Biochemist: Which surface of the target, Migration and invasion enhancer 1, does this nanobody cover?

Target: MSSSGGDGAGSGGTEPGDGCGNGSGSGSERRVHIMVEYCEPCGFGATYEELASAVKEEYPDIEIESRLGGTGAFEIEINGQLVFSKLENGGFPYEKDLMEAIRRARNGEPLHKITNSRPPCVLL

Starting nanobody: DVQLQASGGGSVQAGGSLRLSCVASQNISPNAAYGWYRQVPGSQRERVALIANELIMYAGSVEGRFTISRDNAKNSIYLQMNNLKPEDSAVYYCRARDKREYWGQGTQVTVSS

Predicted complex (target, then binder):
Amino acid sequence: MSSSGGDGAGSGGTEPGDGCGNGSGSGSERRVHIMVEYCEPCGFGATYEELASAVKEEYPDIEIESRLGGTGAFEIEINGQLVFSKLENGGFPYEKDLMEAIRRARNGEPLHKITNSRPPCVLL
Amino acid sequence: DVQLQASGGGSVQAGGSLRLSCVASQNISPNAAYGWYRQVPGSQRERVALIANELIMYAGSVEGRFTISRDNAKNSIYLQMNNLKPEDSAVYYCRARDKREYWGQGTQVTVSS
């Protein structure tokens, strides 16, 4: 099914569908896009917002956005690569580990999964 | 409207400890974000510590020395500050956010050499 020239990509602008522009200006750093998939009914919305705010404070030009996820989810992708999974780790990531992953992505270095996480909940 | 009351500030010598408390006047969502911020005159307010669900974040300058905690039964959040340094001197503010943002009045922390 070849559908070139299909319209409908209305999101964000007048670009015909591929930027084809070459990297310009300061192009030493890679573009970084972060997607956080989280469980909204679990109440992770405020958690996402504060994490996103912290990322934007450190890296003002980074794109970070969210989407709804399944029960218990708090899954972080950088440029489409999963770097943290609450479903796998059981907790939330440390801020410093996320900032290091972002730094690596900006520098074109390999991304590694974050496996260190704050323990979920300790009742005393 | 929700009101936040911060307390526990004071003067200590470097290396000392203080514990800040912040009490909400009514229940705030258990999923809200709670945090401590500090400000020196002439500077912007900076985030010191934040807790949202089980996410905890600290400013790098205080990590390992400060601990944020929450007691939902008392509608309170706390900041335990250990090994205090003169650069920690500031007015400390607590913040709560769910759909709306609420700030407490500040409490002064002064650390002398």
């Amino acid at each position: 099914m070849s559908s070139s020239g299909g319209d409908g990509a209305g999101s964000g602008g007048t670009e015909p569908g591929d930027g084809c522009g070459n990297g310009s200006g300061s192009g030493s750093e890679r573009r970084v896009h972060i997607m956080v998939e989280y469980c909204e009914p679990c109440g992770f919305g405020a958690t996402y917002e504060e994490l996103a705010s912290a990322v934007k404070e450190e890296y003002p030009d980074i794109e970070i956005e969210s989407r709804l996820g399944g029960t218990g989810a708090f899954e972080i992708e950088i440029n489409g690569q999963l770097v943290f999974s609450k479903l796998e780790n059981g907790g939330f990531p440390y801020e410093k580990d996320l900032m290091e992953a972002i730094r690596r992505a900006r520098n074109g270095e390999p991304l590694h999964k974050i496996t260190n996480s704050r323990p979920p909940c300790v009742l005393l | 409207d929700v009101q936040l009351q911060a307390s526990g500030g004071g003067s200590v010598q470097a290396g000392g400890s203080l514990r800040l408390s912040c009490v909400a006047s009514q229940n705030i969502s258990p999923n809200a974000a709670y945090g401590w911020y500090r400000q020196v005159p002439g500077s912007q307010r900076e985030r010191v510590a934040l807790i949202a669900n089980e996410l905890i974040m600290y400013a790098g300058s205080v990590e390992g020395r400060f601990t944020i905690s929450r007691d939902n039964a008392k509608n309170s959040i706390y900041l335990q500050m250990n090994n205090l340094k003169p650069e920690d001197s500031a007015v400390y503010y607590c913040r709560a956010r769910d759909k709306r943002e609420y700030w407490g009045q500040g409490t002064q922390v002064t650390v002398s050499s």

Structural biologist: A helix bearing Thr47, Glu50 and Leu51, plus nearby Phe92, Glu95 and Arg118, all target residues. The binder's CDR2 supplies most contacts. Numbering is sequential along each chain, not an antibody scheme. All structures and binding outcomes here are computed, and none has been measured.

Biochemist: What does Y58W do in CDR2?

Structural biologist: Predicted affinity is essentially unchanged, so the parent, our best design so far, stays. Tyr58 grazes the target's Glu95 and Arg118; tryptophan grazes only Glu95, so the larger ring adds no packing.

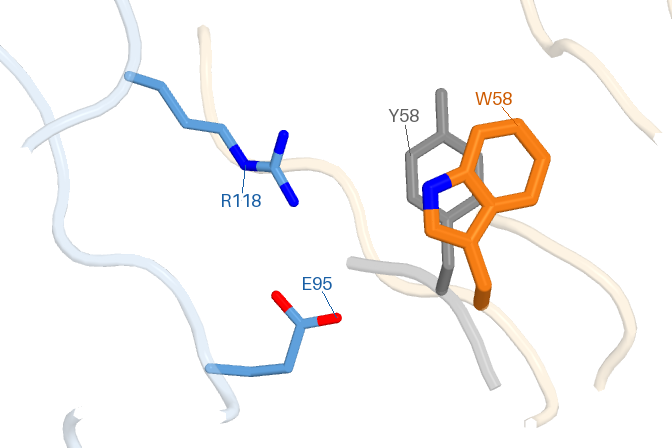
Y58W near target Glu95 and Arg118, with the old side chain gray, the new one orange and target residues blue. In every panel, a dashed line is a polar contact in that particular model; the text goes by what most predictions agree on, which may be fewer bonds.

Biochemist: And M57L/R97K, in CDR2 and CDR3?

Structural biologist: Predicted binding is stronger, and this becomes the parent. Met57 lies against the target's Glu50, Leu51, Ala54 and Glu95; leucine keeps Leu51 and Glu95. Lys97 gives up arginine's salt bridge to Glu50. These losses don't explain the gain, and neither change is isolated.

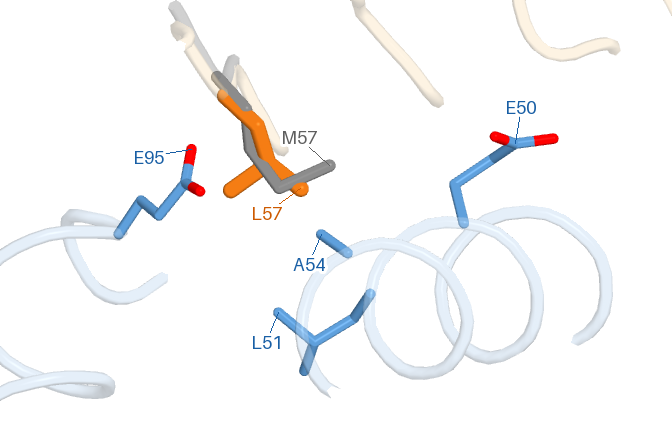
M57L with target Glu50, Leu51, Ala54 and Glu95.

Biochemist: What about N31M/L50Y/L55W?

Structural biologist: Predicted affinity is far lower, with no reliable binding pose. In the parent, CDR1's Asn31 touches target Gly43, Leu50 meets target Glu50, and Leu55 nestles against target Thr47, Leu51 and Phe92. The new rings may crowd the interface.

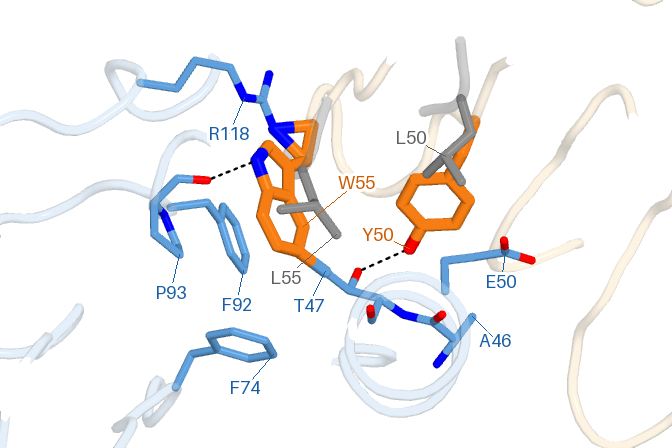
L55W and L50Y with target Thr47, Glu50, Phe74 and Phe92.

Biochemist: How does N31L/R95S fare?

Structural biologist: The modelled interaction gets much weaker, and its geometry is uncertain. Serine cannot reproduce the salt bridge from CDR3's Arg95 to target Glu50. That is a plausible cause, although Asn31 changes too.

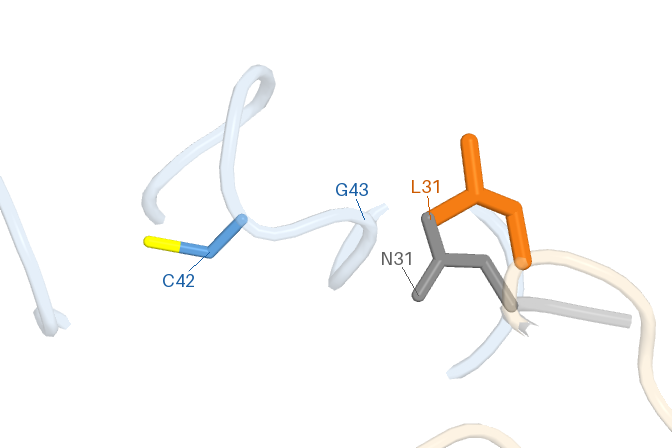
N31L beside target Cys42 and Gly43.

Biochemist: And L50Y/I56Y?

Structural biologist: The pair is computed to be strongly unfavorable, without a trustworthy pose. Tyrosines replace aliphatic side chains resting on the target's Glu50 and Arg118. Both trials containing L50Y fare badly, but neither tests it alone.

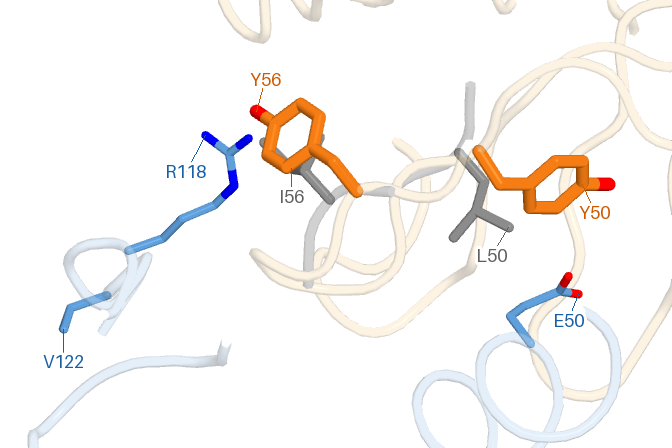
I56Y and L50Y with target Glu50, Arg118 and Val122.

Biochemist: What happens with L55I alone?

Structural biologist: Predicted binding is much weaker, and no convincing complex emerges. Isoleucine matches leucine in size but branches nearer the backbone, which may fit poorly among the target's Thr47, Leu51 and Phe92. Hydrophobicity alone seems insufficient.

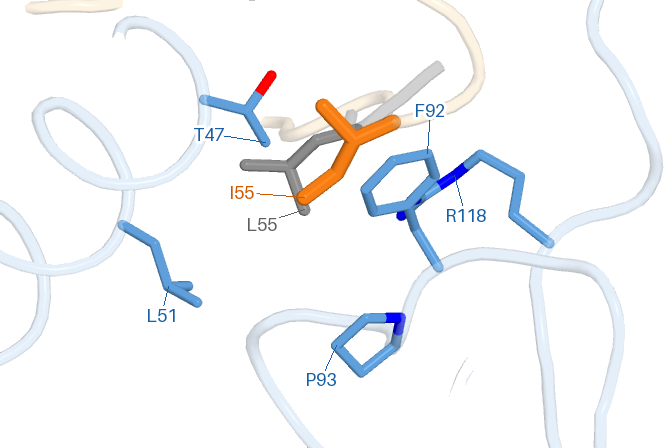
L55I among target Thr47, Leu51, Phe92 and Pro93.

Biochemist: What of L55F/I56D/L57Y?

Structural biologist: Predicted affinity falls sharply, leaving the pose unresolved. Rings replace both binder leucines touching target Leu51, while aspartate removes Ile56's nonpolar surface beside target Arg118. Any of these could be responsible.

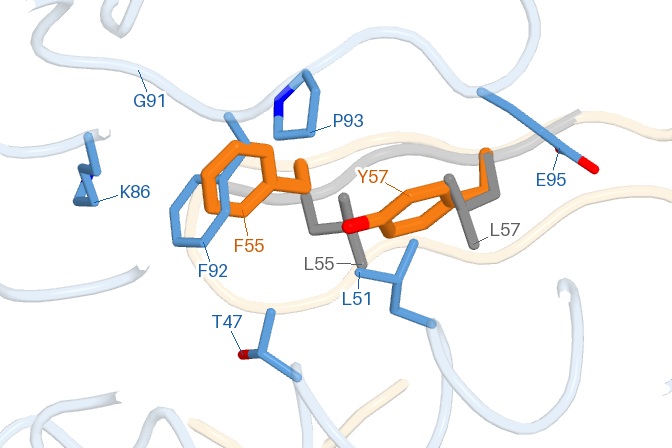
L57Y and L55F laid onto the parent's pose, with target Leu51, Phe92 and Glu95.

Biochemist: And A52W/E54L/L55N?

Structural biologist: They are computed to be very unfavorable, with no dependable pose. The binder's Ala52 sits against target Thr47, hydrogen-bonding through its backbone, so tryptophan may lack room. Binder Glu54, which contacts target Lys86, Phe92 and Pro120, loses its charge, and position 55 turns polar.

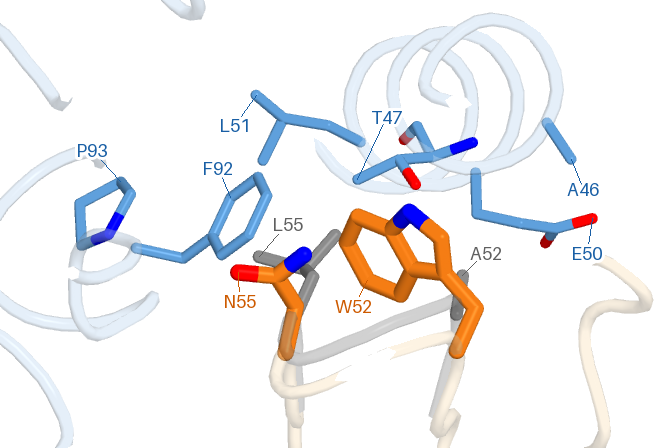
A52W and L55N laid onto the parent's pose, with target Thr47, Glu50 and Phe92.

Biochemist: How about N53F/L55S/I56Y?

Structural biologist: The modelled interaction weakens greatly, and the binder has no clear placement. Its Asn53 hydrogen-bonds to target Thr47 and the Gly43 backbone, which phenylalanine's side chain cannot do. Serine also removes most of Leu55's packing surface, so the cause is ambiguous.

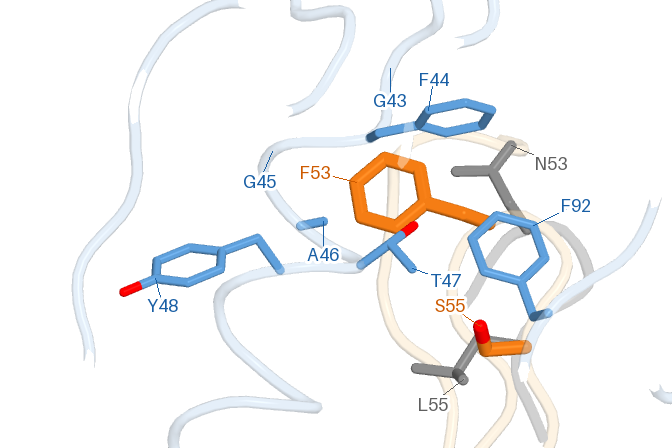
N53F and L55S laid onto the parent's pose, with target Gly43, Phe44, Thr47 and Phe92.

Biochemist: What does N31L/A52Q/R95N give?

Structural biologist: Much lower predicted affinity, without a credible pose. The binder again loses Arg95's charge opposite target Glu50, and glutamine may crowd target Thr47. N31L also recurs, so the salt bridge's importance remains an inference.

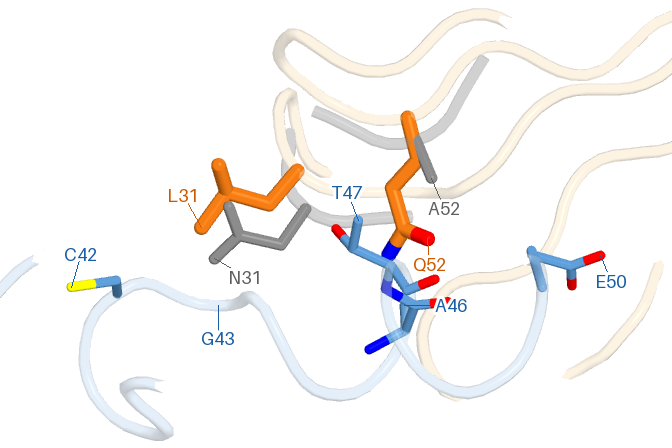
A52Q and N31L laid onto the parent's pose, with target Gly43, Thr47 and Glu50.

Biochemist: And L57T?

Structural biologist: Predicted binding is far weaker, and the pose is in doubt. Shorter and more polar, threonine probably cannot cover the target's Leu51 and Glu95 as leucine does.

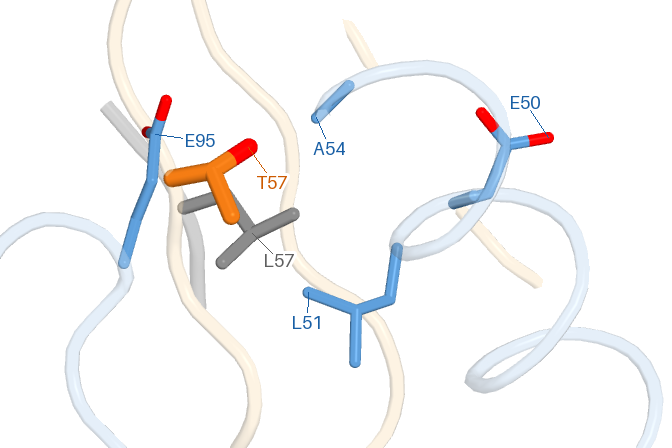
L57T with target Glu50, Leu51, Ala54 and Glu95.

Biochemist: What about L55M?

Structural biologist: Predicted affinity is higher, and the change is carried forward. Methionine keeps leucine's partners, target Thr47, Leu51 and Phe92. The binder's Ala52 now touches target Glu50, and its Asn53 hydrogen-bonds to the target's Cys42 backbone. The flexible, unbranched chain may let CDR2 settle more closely.

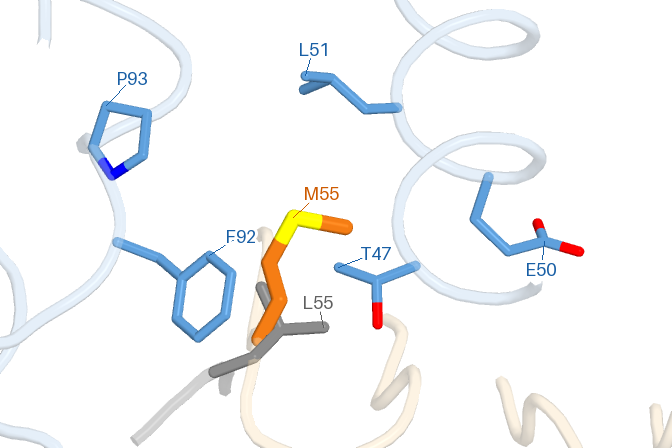
L55M among target Thr47, Leu51, Phe92 and Pro93.

Biochemist: And P30S/N31F/Y58S?

Structural biologist: The modelled interaction gets stronger, making this the parent. Neither new CDR1 residue holds a steady contact. Position 58 trades tyrosine's packing on target Arg118 for a backbone hydrogen bond to target Glu95. The pose shifts: Met55 reaches target Pro93, framework Arg47 meets target Ala54, and Asn53 bonds to target Thr47 while releasing Cys42. No single change can take the credit.

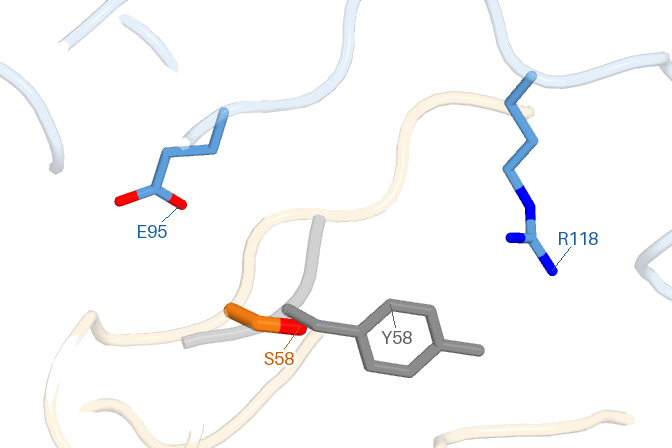
Y58S near target Glu95 and Arg118.

Biochemist: How does L57Y do alone?

Structural biologist: It is computed to be highly unfavorable, with no well-defined pose. Leucine fits against the target's Glu50, Leu51 and Glu95, where a rigid aromatic ring is probably too bulky.

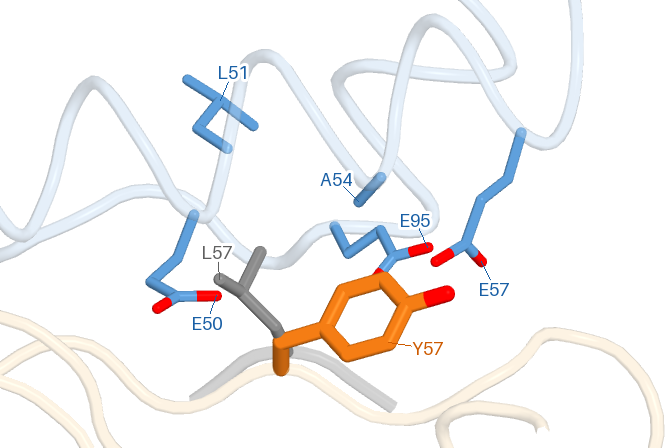
L57Y laid onto the parent's pose, with target Glu50, Leu51, Ala54 and Glu95.

Biochemist: And S30I/Y34V/S58Y?

Structural biologist: Predicted affinity is about the same, so the parent stays. Both CDR1 positions remain without steady contacts. Tyr58 exchanges the bond to target Glu95 for packing on target Arg118, which also gains bonds from the binder's Ile56 backbone and Glu63. Contacts with target Ala54 and Pro93 disappear, perhaps offsetting those gains.

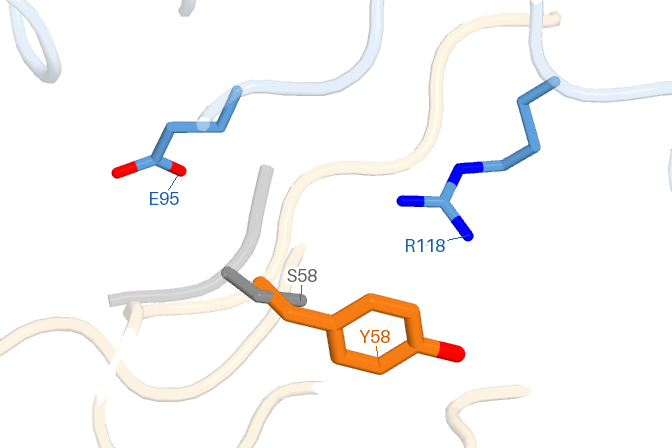
S58Y near target Glu95 and Arg118.

Biochemist: What follows from I51T/L57S?

Structural biologist: Much weaker predicted binding. Binder position 51 has no steady contact either way. Ser57 hydrogen-bonds to target Glu95 but loses leucine's packing, and binder Glu54 and Met55 slip off target Phe92 and Pro93, respectively. The polar bond seems a poor substitute, though I51T could also disturb the loop.

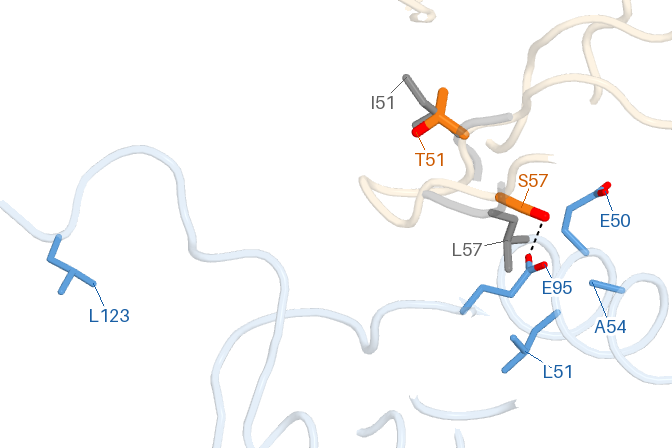
L57S and I51T with target Glu50, Leu51, Ala54 and Glu95.

Biochemist: And S58L/K97R?

Structural biologist: They are computed to be neutral and are not kept. Leu58 retains the bond to target Glu95, which needs only backbone. Arg97 forms salt bridges to target Glu49 and Glu50, which lysine only brushes, and binder Glu63 pairs with target Lys96. Extra salt bridges bring no evident benefit.

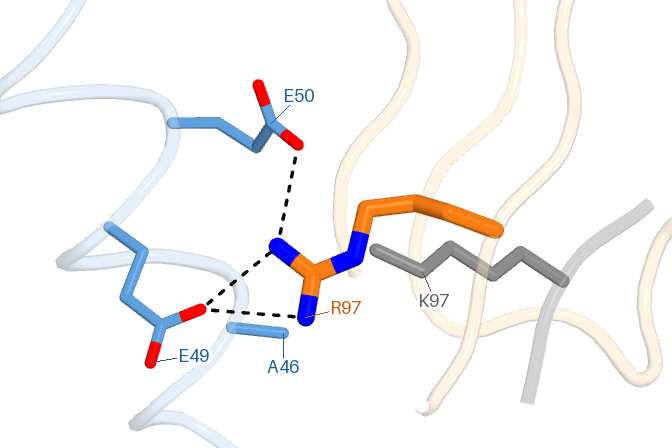
K97R with target Ala46, Glu49 and Glu50.

Biochemist: What about M55L/L57M/K97R?

Structural biologist: Predicted affinity is far lower, although the same salt bridges form. Leu55 keeps the target's Thr47 and Phe92 but loses Leu51, Phe74 and Pro93, while Met57 adds target Ala54. Since K97R is tolerated in the preceding trial, the swap is the likelier cause, consistent with the earlier gain from L55M.

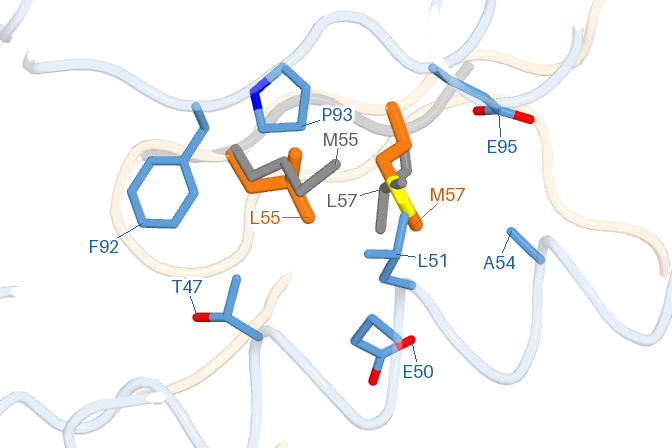
M55L and L57M with target Thr47, Leu51, Ala54, Phe92 and Pro93.

Biochemist: And L57K/K97E?

Structural biologist: The modelled interaction gets far weaker, with no reliable pose. Lysine brings charge against the target's hydrophobic Leu51, and glutamate would face the target's acidic Glu49 and Glu50. Either could be costly.

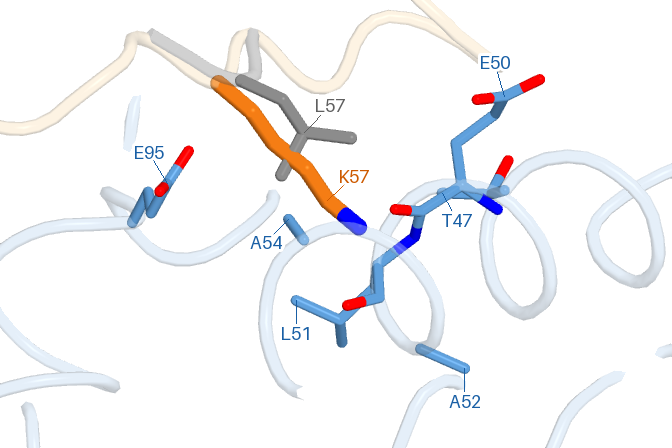
L57K laid onto the parent's pose, with target Glu50, Leu51, Ala54 and Glu95.

Biochemist: Which design is best overall?

Structural biologist: The one carrying P30S/N31F/L55M/L57M's replacement Leu57/Y58S/R97K, that is, the parent formed by P30S/N31F/Y58S on top of M57L/R97K and L55M. Its predicted binding is far stronger than the starting nanobody's, and its interface is modelled with confidence.

Final nanobody: DVQLQASGGGSVQAGGSLRLSCVASQNISSFAAYGWYRQVPGSQRERVALIANEMILSAGSVEGRFTISRDNAKNSIYLQMNNLKPEDSAVYYCRAKDKREYWGQGTQVTVSS

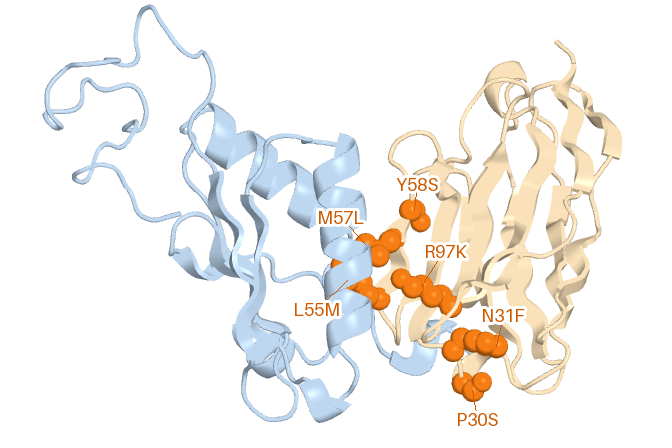
The final complex, target pale blue and binder pale orange, with side chains that differ from the start as orange spheres.

Biochemist: So what does this target want from a binder?

Structural biologist: The predictions favor closely fitted, nonaromatic hydrophobic side chains in CDR2: methionine at 55, against the target's Thr47, Leu51, Phe74, Phe92 and Pro93, and leucine at 57, against its Glu50, Leu51 and Glu95. Around these, they favor keeping the binder's small Ala52 and hydrogen-bonding Asn53 at target Thr47, aliphatic Leu50 and Ile56, and positive Arg95 opposite target Glu50, though these are only varied in combinations. Framework Arg47, never varied, pairs with target Glu57 and Glu95.

Binder position 58 accepts varied side chains, and 97 takes lysine or arginine. The predictions argue against branching near the backbone at 55, against rings or polar residues at 55 and 57, and against trading hydrophobic fit for extra polar contacts.